# Shaping an antibody against a bacterial DNA methyltransferase

An arginine on a helix near the end of the target chain is the landmark of this site. In the starting model, the antibody's light chain gathered around it, while the heavy chain reached a neighbouring stretch of helix and loop and the target's tail. The target is a bacterial methylated-DNA--protein-cysteine methyltransferase, a DNA repair protein, and the binder is an antibody Fv.

Target sequence: MKKRFSYQTKIGNIYITEDKSSIVGINFKKPLTPAEEVETLLMREAFTQIEEYLAGRRKEFRLPLKPKGTYFQEKVWEELQKIPYGHTVSYKEIAQAIGQPKAMRAVGQANNKNNIAICIPCHRVISADGKLSGYAGGVKVKQFLLDLEREVIKKEGIKNAI

Starting design: VH: QVQLVQSGAELKKPGSSVKVSCKASGYTFSKMILNWVKQAPGQGLEWIGRILVPFNATHYNQDFKDKATLTVDKSTNTAYMELSSLRSEDTAVYYCARDYNGTFADWGQGTLVTVSS VL: DIQMTQSPSTLSASVGDRVTITCKASENGIIILSWYQQKPGKAPKLLIYGTTKLHTGVPSRFSGSGSGTDFTLTISSLQPDDFATYYCGQSDYLTFTFGQGTKVEVK

Folding the sequences together gives this model.
Amino acid sequence: MKKRFSYQTKIGNIYITEDKSSIVGINFKKPLTPAEEVETLLMREAFTQIEEYLAGRRKEFRLPLKPKGTYFQEKVWEELQKIPYGHTVSYKEIAQAIGQPKAMRAVGQANNKNNIAICIPCHRVISADGKLSGYAGGVKVKQFLLDLEREVIKKEGIKNAI
Amino acid sequence: QVQLVQSGAELKKPGSSVKVSCKASGYTFSKMILNWVKQAPGQGLEWIGRILVPFNATHYNQDFKDKATLTVDKSTNTAYMELSSLRSEDTAVYYCARDYNGTFADWGQGTLVTVSS
Amino acid sequence: DIQMTQSPSTLSASVGDRVTITCKASENGIIILSWYQQKPGKAPKLLIYGTTKLHTGVPSRFSGSGSGTDFTLTISSLQPDDFATYYCGQSDYLTFTFGQGTKVEVK
């Protein structure tokens, strides 16, 4: 049976779902799927890493992530994980990366249905005109995450360029 | 140190194409973000586009989206810019530059492309 | 896209002068701004990153300032080596934009 626990963060409540020692969900709304309401050591580690990220101290997550979806959705979420911290790509570029350049709208839908928010960085995908849309936590949360990352790289500058 | 070494000068006829190379060293190529910049004779710097090597994604200046094609070869740590349908106004020095956190700290030496009849 | 308006286009100055160059962004936001120096026949080189921070080896007579949409490069006492063209540059999520450039030349 899946296990789930909620945490309060400065961007709202998150619900972390674990299945067989892997993170299978990080959601801004409580999922309807059944789960045992218990905190695990893995969830505590995931929450610690999310808190470090939200404080601007962490750029990469080191967690066993196992998002579940359609083959297409999983391909999209796999490509999202390659987008560098503090950078963005367009929905068209994701469609091209998965070998389906005409599937921009479907990519947008898959991006919005990301099961593992924050750790799979769907907030790093924007429209070609720079407008924000299609985020599971809403546009305000997406803007906050983008601004957070941009402030971090601005402060770092070229200190670690070599 | 990061070094960007570009291919040599090119003399081309109108209507042809050219592929300028930029070989990178001194940093993990798979983590690089590389930009291309045009400077026509006596003119300022004009951003052409960038390639995010980790994702193999390209961002283009709208003015160059039908002119330039950016690619990489990870096996040789080399970035390429191909200019198509060359015209006299494409005569310029072209630079590659490494983008780190939005800043171009490392520049190639430049490649002069001359387009003449 | 954010446009950068740089002024002046050309500036005549003498050694020892205080030189001020400005860039204005067309929009508010988190602006990652840098300044570059270019001499004839050479690639540009980075002077200042993050609005105010000197790149390694850049003399302390160079300084950067600014906030919001208004940014300034200052040379406190111009030296013979400083006659060059200066560009601001701003990085955005999908684009990068240079200012038009300022040529600093001998008066």

The prefixes H: and L: mark the binder's heavy and light chains, each numbered sequentially rather than by an antibody scheme. Unprefixed residues, such as that arginine, R150, belong to the target. Every structure and every effect here came from computer prediction, and none was measured. Each step applied swaps to the current lead, the best design so far, and was judged against it.

## 1. L:Y93F and L:L94N

In CDR-L3, L:Y93 made a backbone hydrogen bond to T88 and lay against T88, I126, L146 and R150. Its neighbour L:L94 rested on V89, I126 and A128. Together, the swaps were expected to reduce affinity sharply, and the starting design remained the lead.

The variant could not be placed on the target with confidence, so its contacts were unknown. Removing the tyrosine's hydroxyl or putting a polar amide on a largely nonpolar patch could each have been responsible.

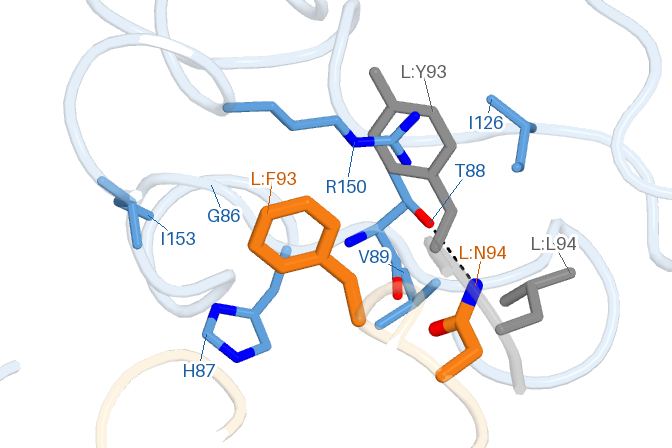
L:Y93F and L:L94N near T88, V89, I126 and R150, with old side chains in gray, new ones in orange and target residues in blue. These views use one predicted model apiece and draw its polar contacts as dashes; only those that persist from model to model count as bonds in the text.

## 2. H:T58S and H:G102L

H:T58 in CDR-H2 only grazed E93, and H:G102 in CDR-H3 had no lasting contact. This pair was expected to enhance affinity greatly, and it became the current lead.

H:L102 settled against H87 and I153, while H:S58 made a backbone hydrogen bond to Q96. Nearby, H:R50 gained a salt bridge with E93 and a hydrogen bond to the T88 backbone, and H:D99 bonded to H87. Some contacts went, including the bond from H:H59 to T88. Leucine plausibly filled space that glycine had left empty, though neither swap was tested alone.

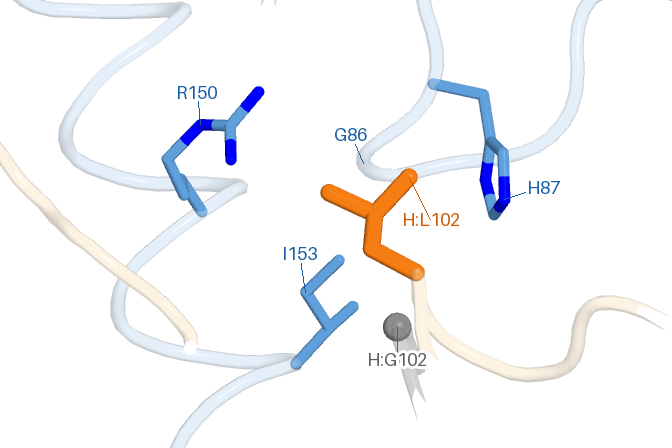
H:G102L beside G86, H87, R150 and I153.

## 3. H:F55L and H:Y100E

The ring of H:F55 in CDR-H2 touched E79, K82, I83, V89, I94 and A97. H:Y100 in CDR-H3 lay along I158, N160 and A161, bonding to the N160 backbone. Replacing both aromatics was expected to enhance affinity, so these swaps were carried forward too.

H:L55 kept only E79, K82 and A97. H:E100 lay against I158 and K159 and bonded to the K159 backbone, while H:I33 gained contact with P84. Glutamate may suit this lysine-rich tail, but no salt bridge appeared, and the contacts did not clearly explain the gain.

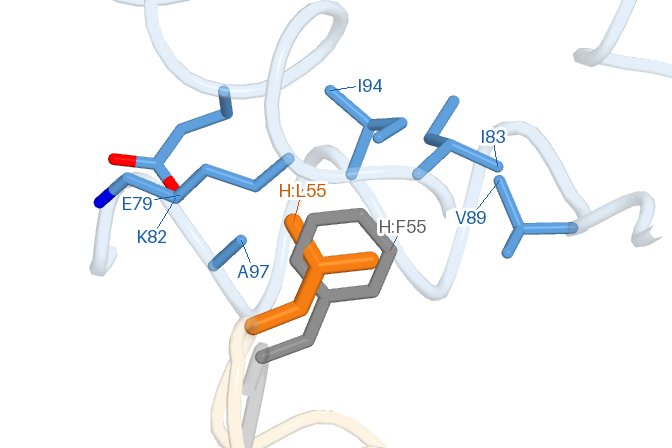
H:F55L among E79, K82, I83, V89, I94 and A97.

## 4. H:D99R and H:L102F

H:D99 was hydrogen-bonded to H87, and H:L102 sat against H87 and I153. The expected effect of swapping both was reduced affinity, and the lead stood.

H:R99 merely brushed H87, and H:F102 touched G86 and I153 instead of H87 and I153. Both positions thus loosened their hold on the histidine, a likely source of the loss. A carboxylate can accept a hydrogen bond from histidine, which arginine's side chain cannot.

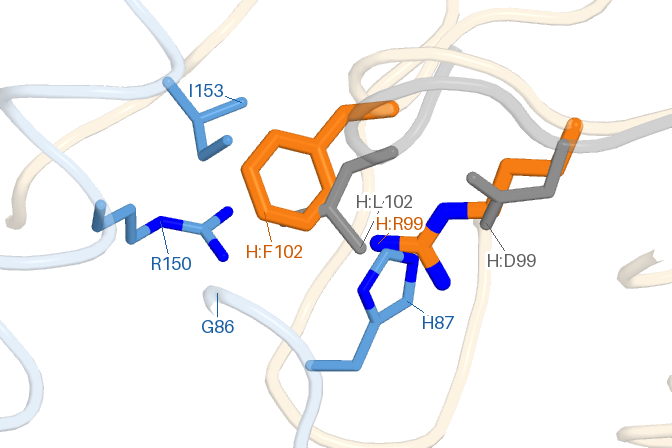
H:L102F and H:D99R around G86, H87, R150 and I153.

## 5. L:I31W and L:S91P

L:I31 in CDR-L1 hardly reached K154, while L:S91 in CDR-L3 bonded to R150 through its backbone. Affinity was expected to stay about the same, so neither swap was kept.

L:W31 made a backbone hydrogen bond to K154. L:P91 had no persistent contact, and L:I30 also lost its bond to R150, although L:Y93 now leaned on that arginine. The gains and losses may have cancelled.

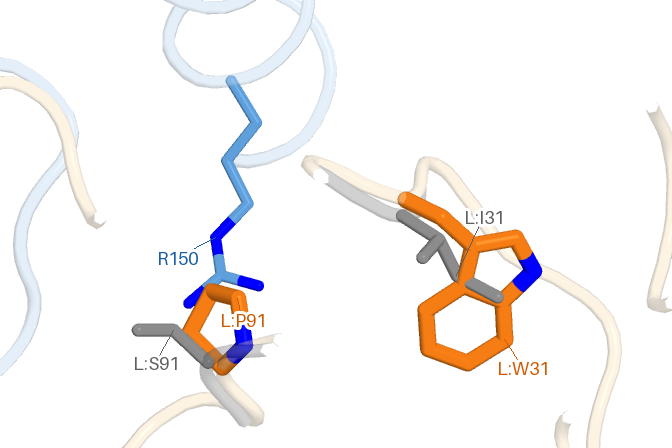
L:I31W and L:S91P, shown with R150.

## 6. H:Y27V and L:S91W

H:Y27 in CDR-H1 touched A161 in the tail, and L:S91 again offered its backbone bond to R150. With both swapped, expected affinity was essentially unchanged, as was the lead.

H:V27 still touched A161, and L:W91 kept the bond. A main-chain bond can survive a very different side chain, which probably explains why tryptophan was tolerated.

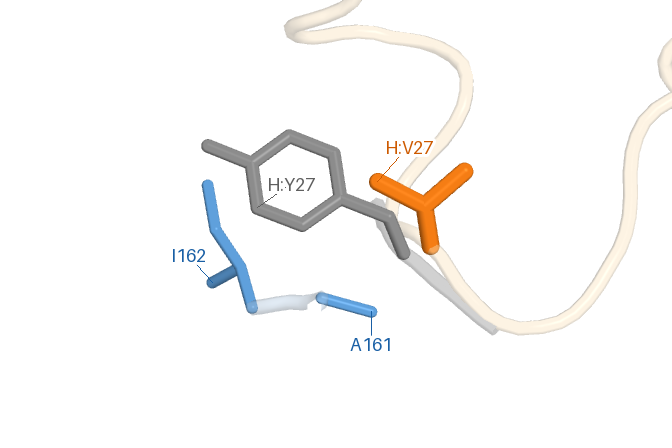
H:Y27V next to A161 and I162.

## 7. H:D99E and L:L94E

H:D99 held H87, while L:L94 covered V89, S90, I126 and A128. A large reduction in affinity was expected from the glutamate pair, which was discarded.

H:E99 preserved the interactions with H87. L:E94 gave up the leucine's packing for a hydrogen bond to T88, and the salt bridge from H:R50 to E93 vanished. Suspicion therefore fell mainly on L:L94E, since a charge is costly to bury against nonpolar residues, though this step did not isolate it.

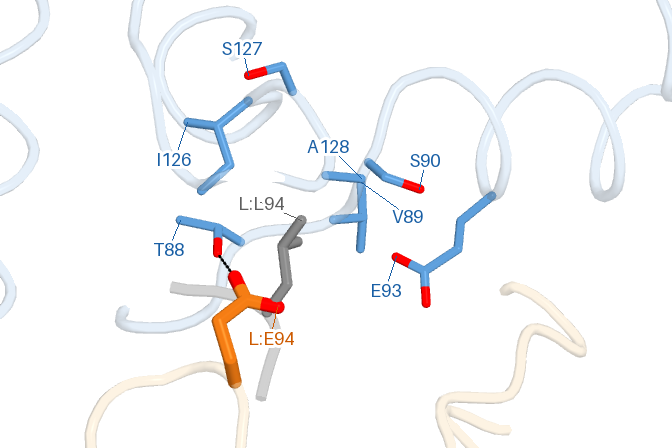
L:L94E near T88, V89, S90, I126 and A128.

## 8. L:I31D and L:Y49V

L:I31 had only a glancing contact with K154, and the framework residue L:Y49 lay against G157 and I158. These swaps were expected to leave affinity much as it was, and the lead held.

L:D31 formed a salt bridge and a backbone bond with K154, and L:V49 retained the tyrosine's partners. However, L:I30 lost its contact with D147 and its bond to R150. Those losses may have offset the salt bridge, which often earns little when exposed to water.

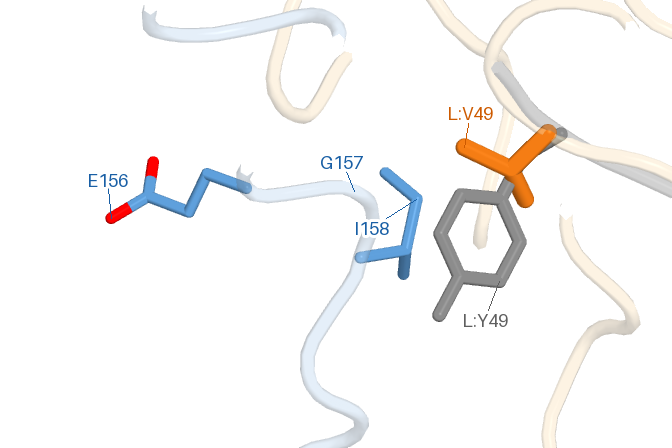
L:Y49V alongside E156, G157 and I158.

## 9. H:S58E and L:I32A

H:S58 made a backbone bond to Q96, and L:I32 in CDR-L1 nestled against R150, I153 and K154. The combination was expected to reduce affinity severely and was dropped.

L:A32 no longer engaged the target, and H:E58 lost the Q96 bond and only skimmed E93. Neighbouring contacts from H:A57 and L:I30 also disappeared. Alanine was probably too short to reach the helix, and glutamate may have been unwelcome beside the acidic E93.

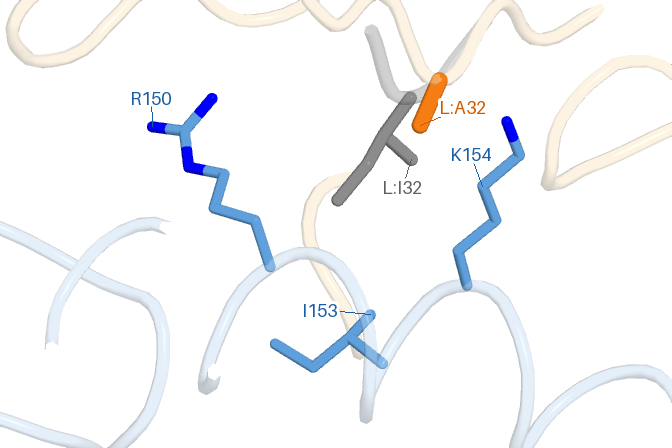
L:I32A facing R150, I153 and K154.

## 10. H:I33V and L:D92G

H:I33 in CDR-H1 touched P84 and H87, whereas L:D92 in CDR-L3 scarcely met R150. No real change in affinity was expected, and the lead was retained.

The shorter H:V33 kept H87 but lost P84. L:G92 gained a backbone bond to R150 as L:I30 lost its own, suggesting a roughly even trade.

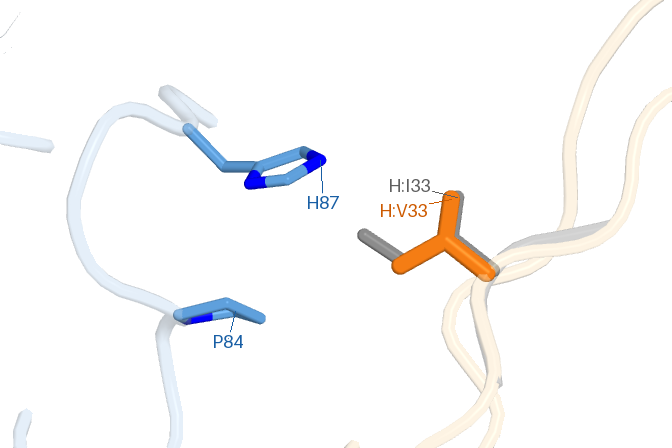
H:I33V beside P84 and H87.

## 11. H:Y27L and L:T51M

H:Y27 rested on A161, and L:T51 in CDR-L2 was only just within reach of K154. Expected affinity stayed level, so the swaps were set aside.

H:L27 spread across N160, A161 and I162, and L:M51 lay against K154, while L:I30 lost its packing against R150. The extra contacts at the tail may have counted for little because chain ends are often mobile.

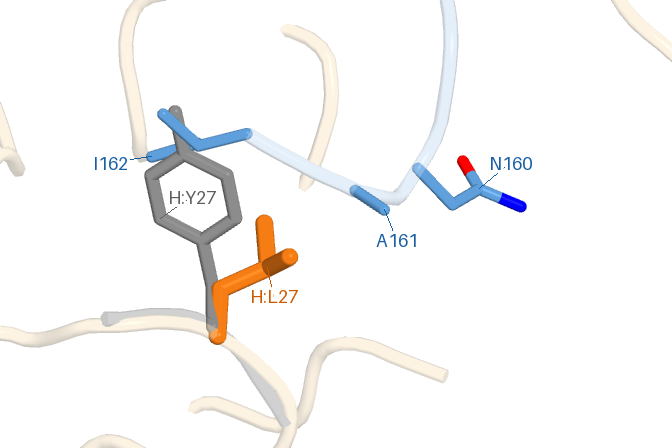
H:Y27L with N160, A161 and I162.

## 12. H:I33W and L:D92R

H:I33 sat against P84 and H87, and L:D92 lay at the fringe of R150. Here the swaps were expected to reduce affinity substantially, and neither entered the lead.

H:W33 kept both partners and added V89, L:R92 remained marginal, and L:Y93 lost L132. These contacts did not account for so large a drop. Crowding by tryptophan, or repulsion between the new arginine and R150, were possible causes.

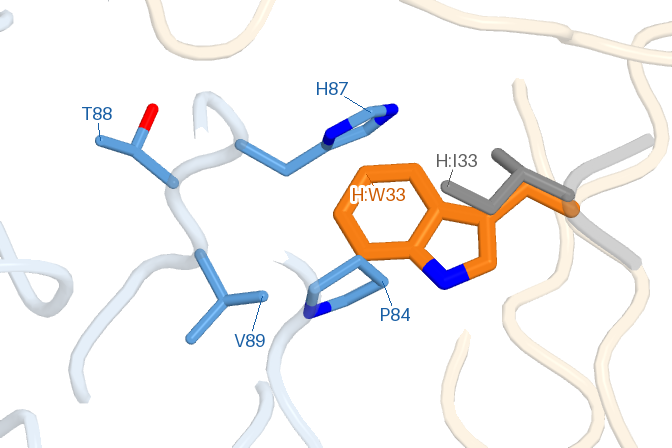
H:I33W near P84, H87, T88 and V89.

## 13. H:A105V and L:I30L

H:A105 in CDR-H3 made faint contact with I158. L:I30 in CDR-L1 lay against D147, R150 and E151, with a backbone bond to R150. The expected affinity hardly moved, leaving the lead in place.

H:V105 reached I158 more fully, and L:L30 kept the packing but not the bond. Both swaps preserved aliphatic character, which probably limited their effect.

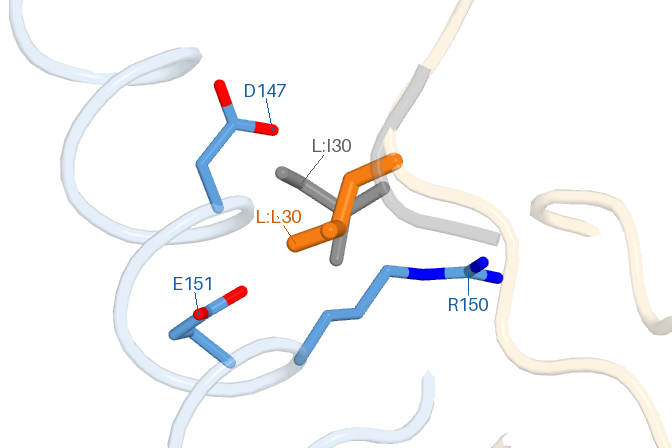
L:I30L against D147, R150 and E151.

## 14. H:E100L and L:L94Y

H:E100 touched I158 and K159 and bonded to the K159 backbone, while L:L94 covered V89, S90, I126 and A128. This step was expected to reduce affinity and was not adopted.

H:L100 touched I158 and A161 but lost the bond. L:Y94 made backbone hydrogen bonds with V89, S90, I126 and S127, yet L:Y93 lost L132, L146 and its bond to Q143. The larger ring may have displaced its neighbour, although the change at the tail could also have contributed.

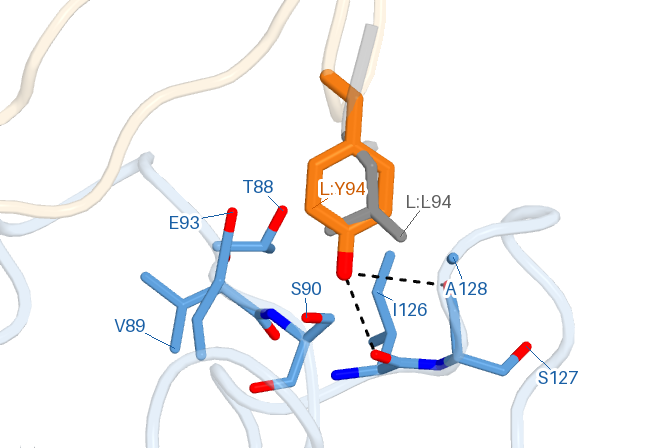
L:L94Y among V89, S90, I126, S127 and A128.

## The final design

The best design was the lead from step 3, carrying H:F55L, H:T58S, H:Y100E and H:G102L with the light chain unchanged. Its interface was confidently modelled, and its expected affinity was far above that of the start.

Final design: VH: QVQLVQSGAELKKPGSSVKVSCKASGYTFSKMILNWVKQAPGQGLEWIGRILVPLNASHYNQDFKDKATLTVDKSTNTAYMELSSLRSEDTAVYYCARDENLTFADWGQGTLVTVSS VL: DIQMTQSPSTLSASVGDRVTITCKASENGIIILSWYQQKPGKAPKLLIYGTTKLHTGVPSRFSGSGSGTDFTLTISSLQPDDFATYYCGQSDYLTFTFGQGTKVEVK

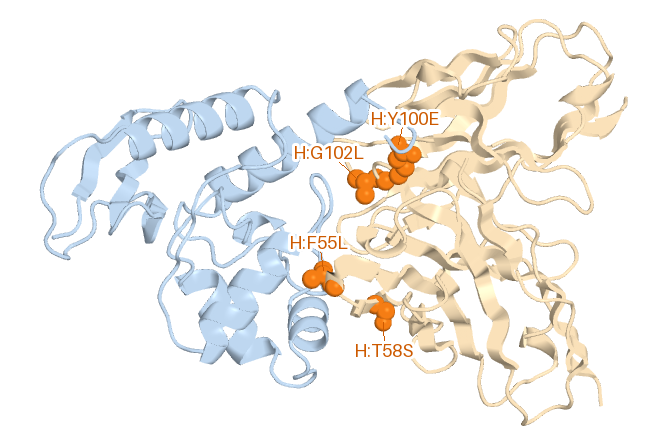
The whole final complex, with the target in pale blue, the binder in pale orange and side chains that differ from the start as orange spheres.

## What this target wants

Because swaps came in pairs, preferences at single positions remain inferences. The predictions favored a medium aliphatic side chain at H:102 between H87 and I153, with an acid at H:99 bonding to H87. In CDR-H2, they favored leucine at H:55 and serine at H:58, with H:R50 paired to E93. Glutamate at H:100 was the preferred partner for the tail.

On the light chain, the favored arrangement kept L:I32 against the R150 helix, L:Y93 between T88 and L146, and L:L94 on the patch formed by V89, I126 and A128. Every step that replaced this leucine, whether with asparagine, glutamate or tyrosine, lowered predicted affinity.

The predictions also argued against trimming L:32, placing arginine at H:99 or L:92, an acid at H:58, or large rings at H:33 and H:102. Positions H:27, L:31, L:49 and L:91 tolerated varied side chains without an expected gain. Overall, a close fit around H87, I153 and the I126 patch appeared to matter more than extra contacts at the edges.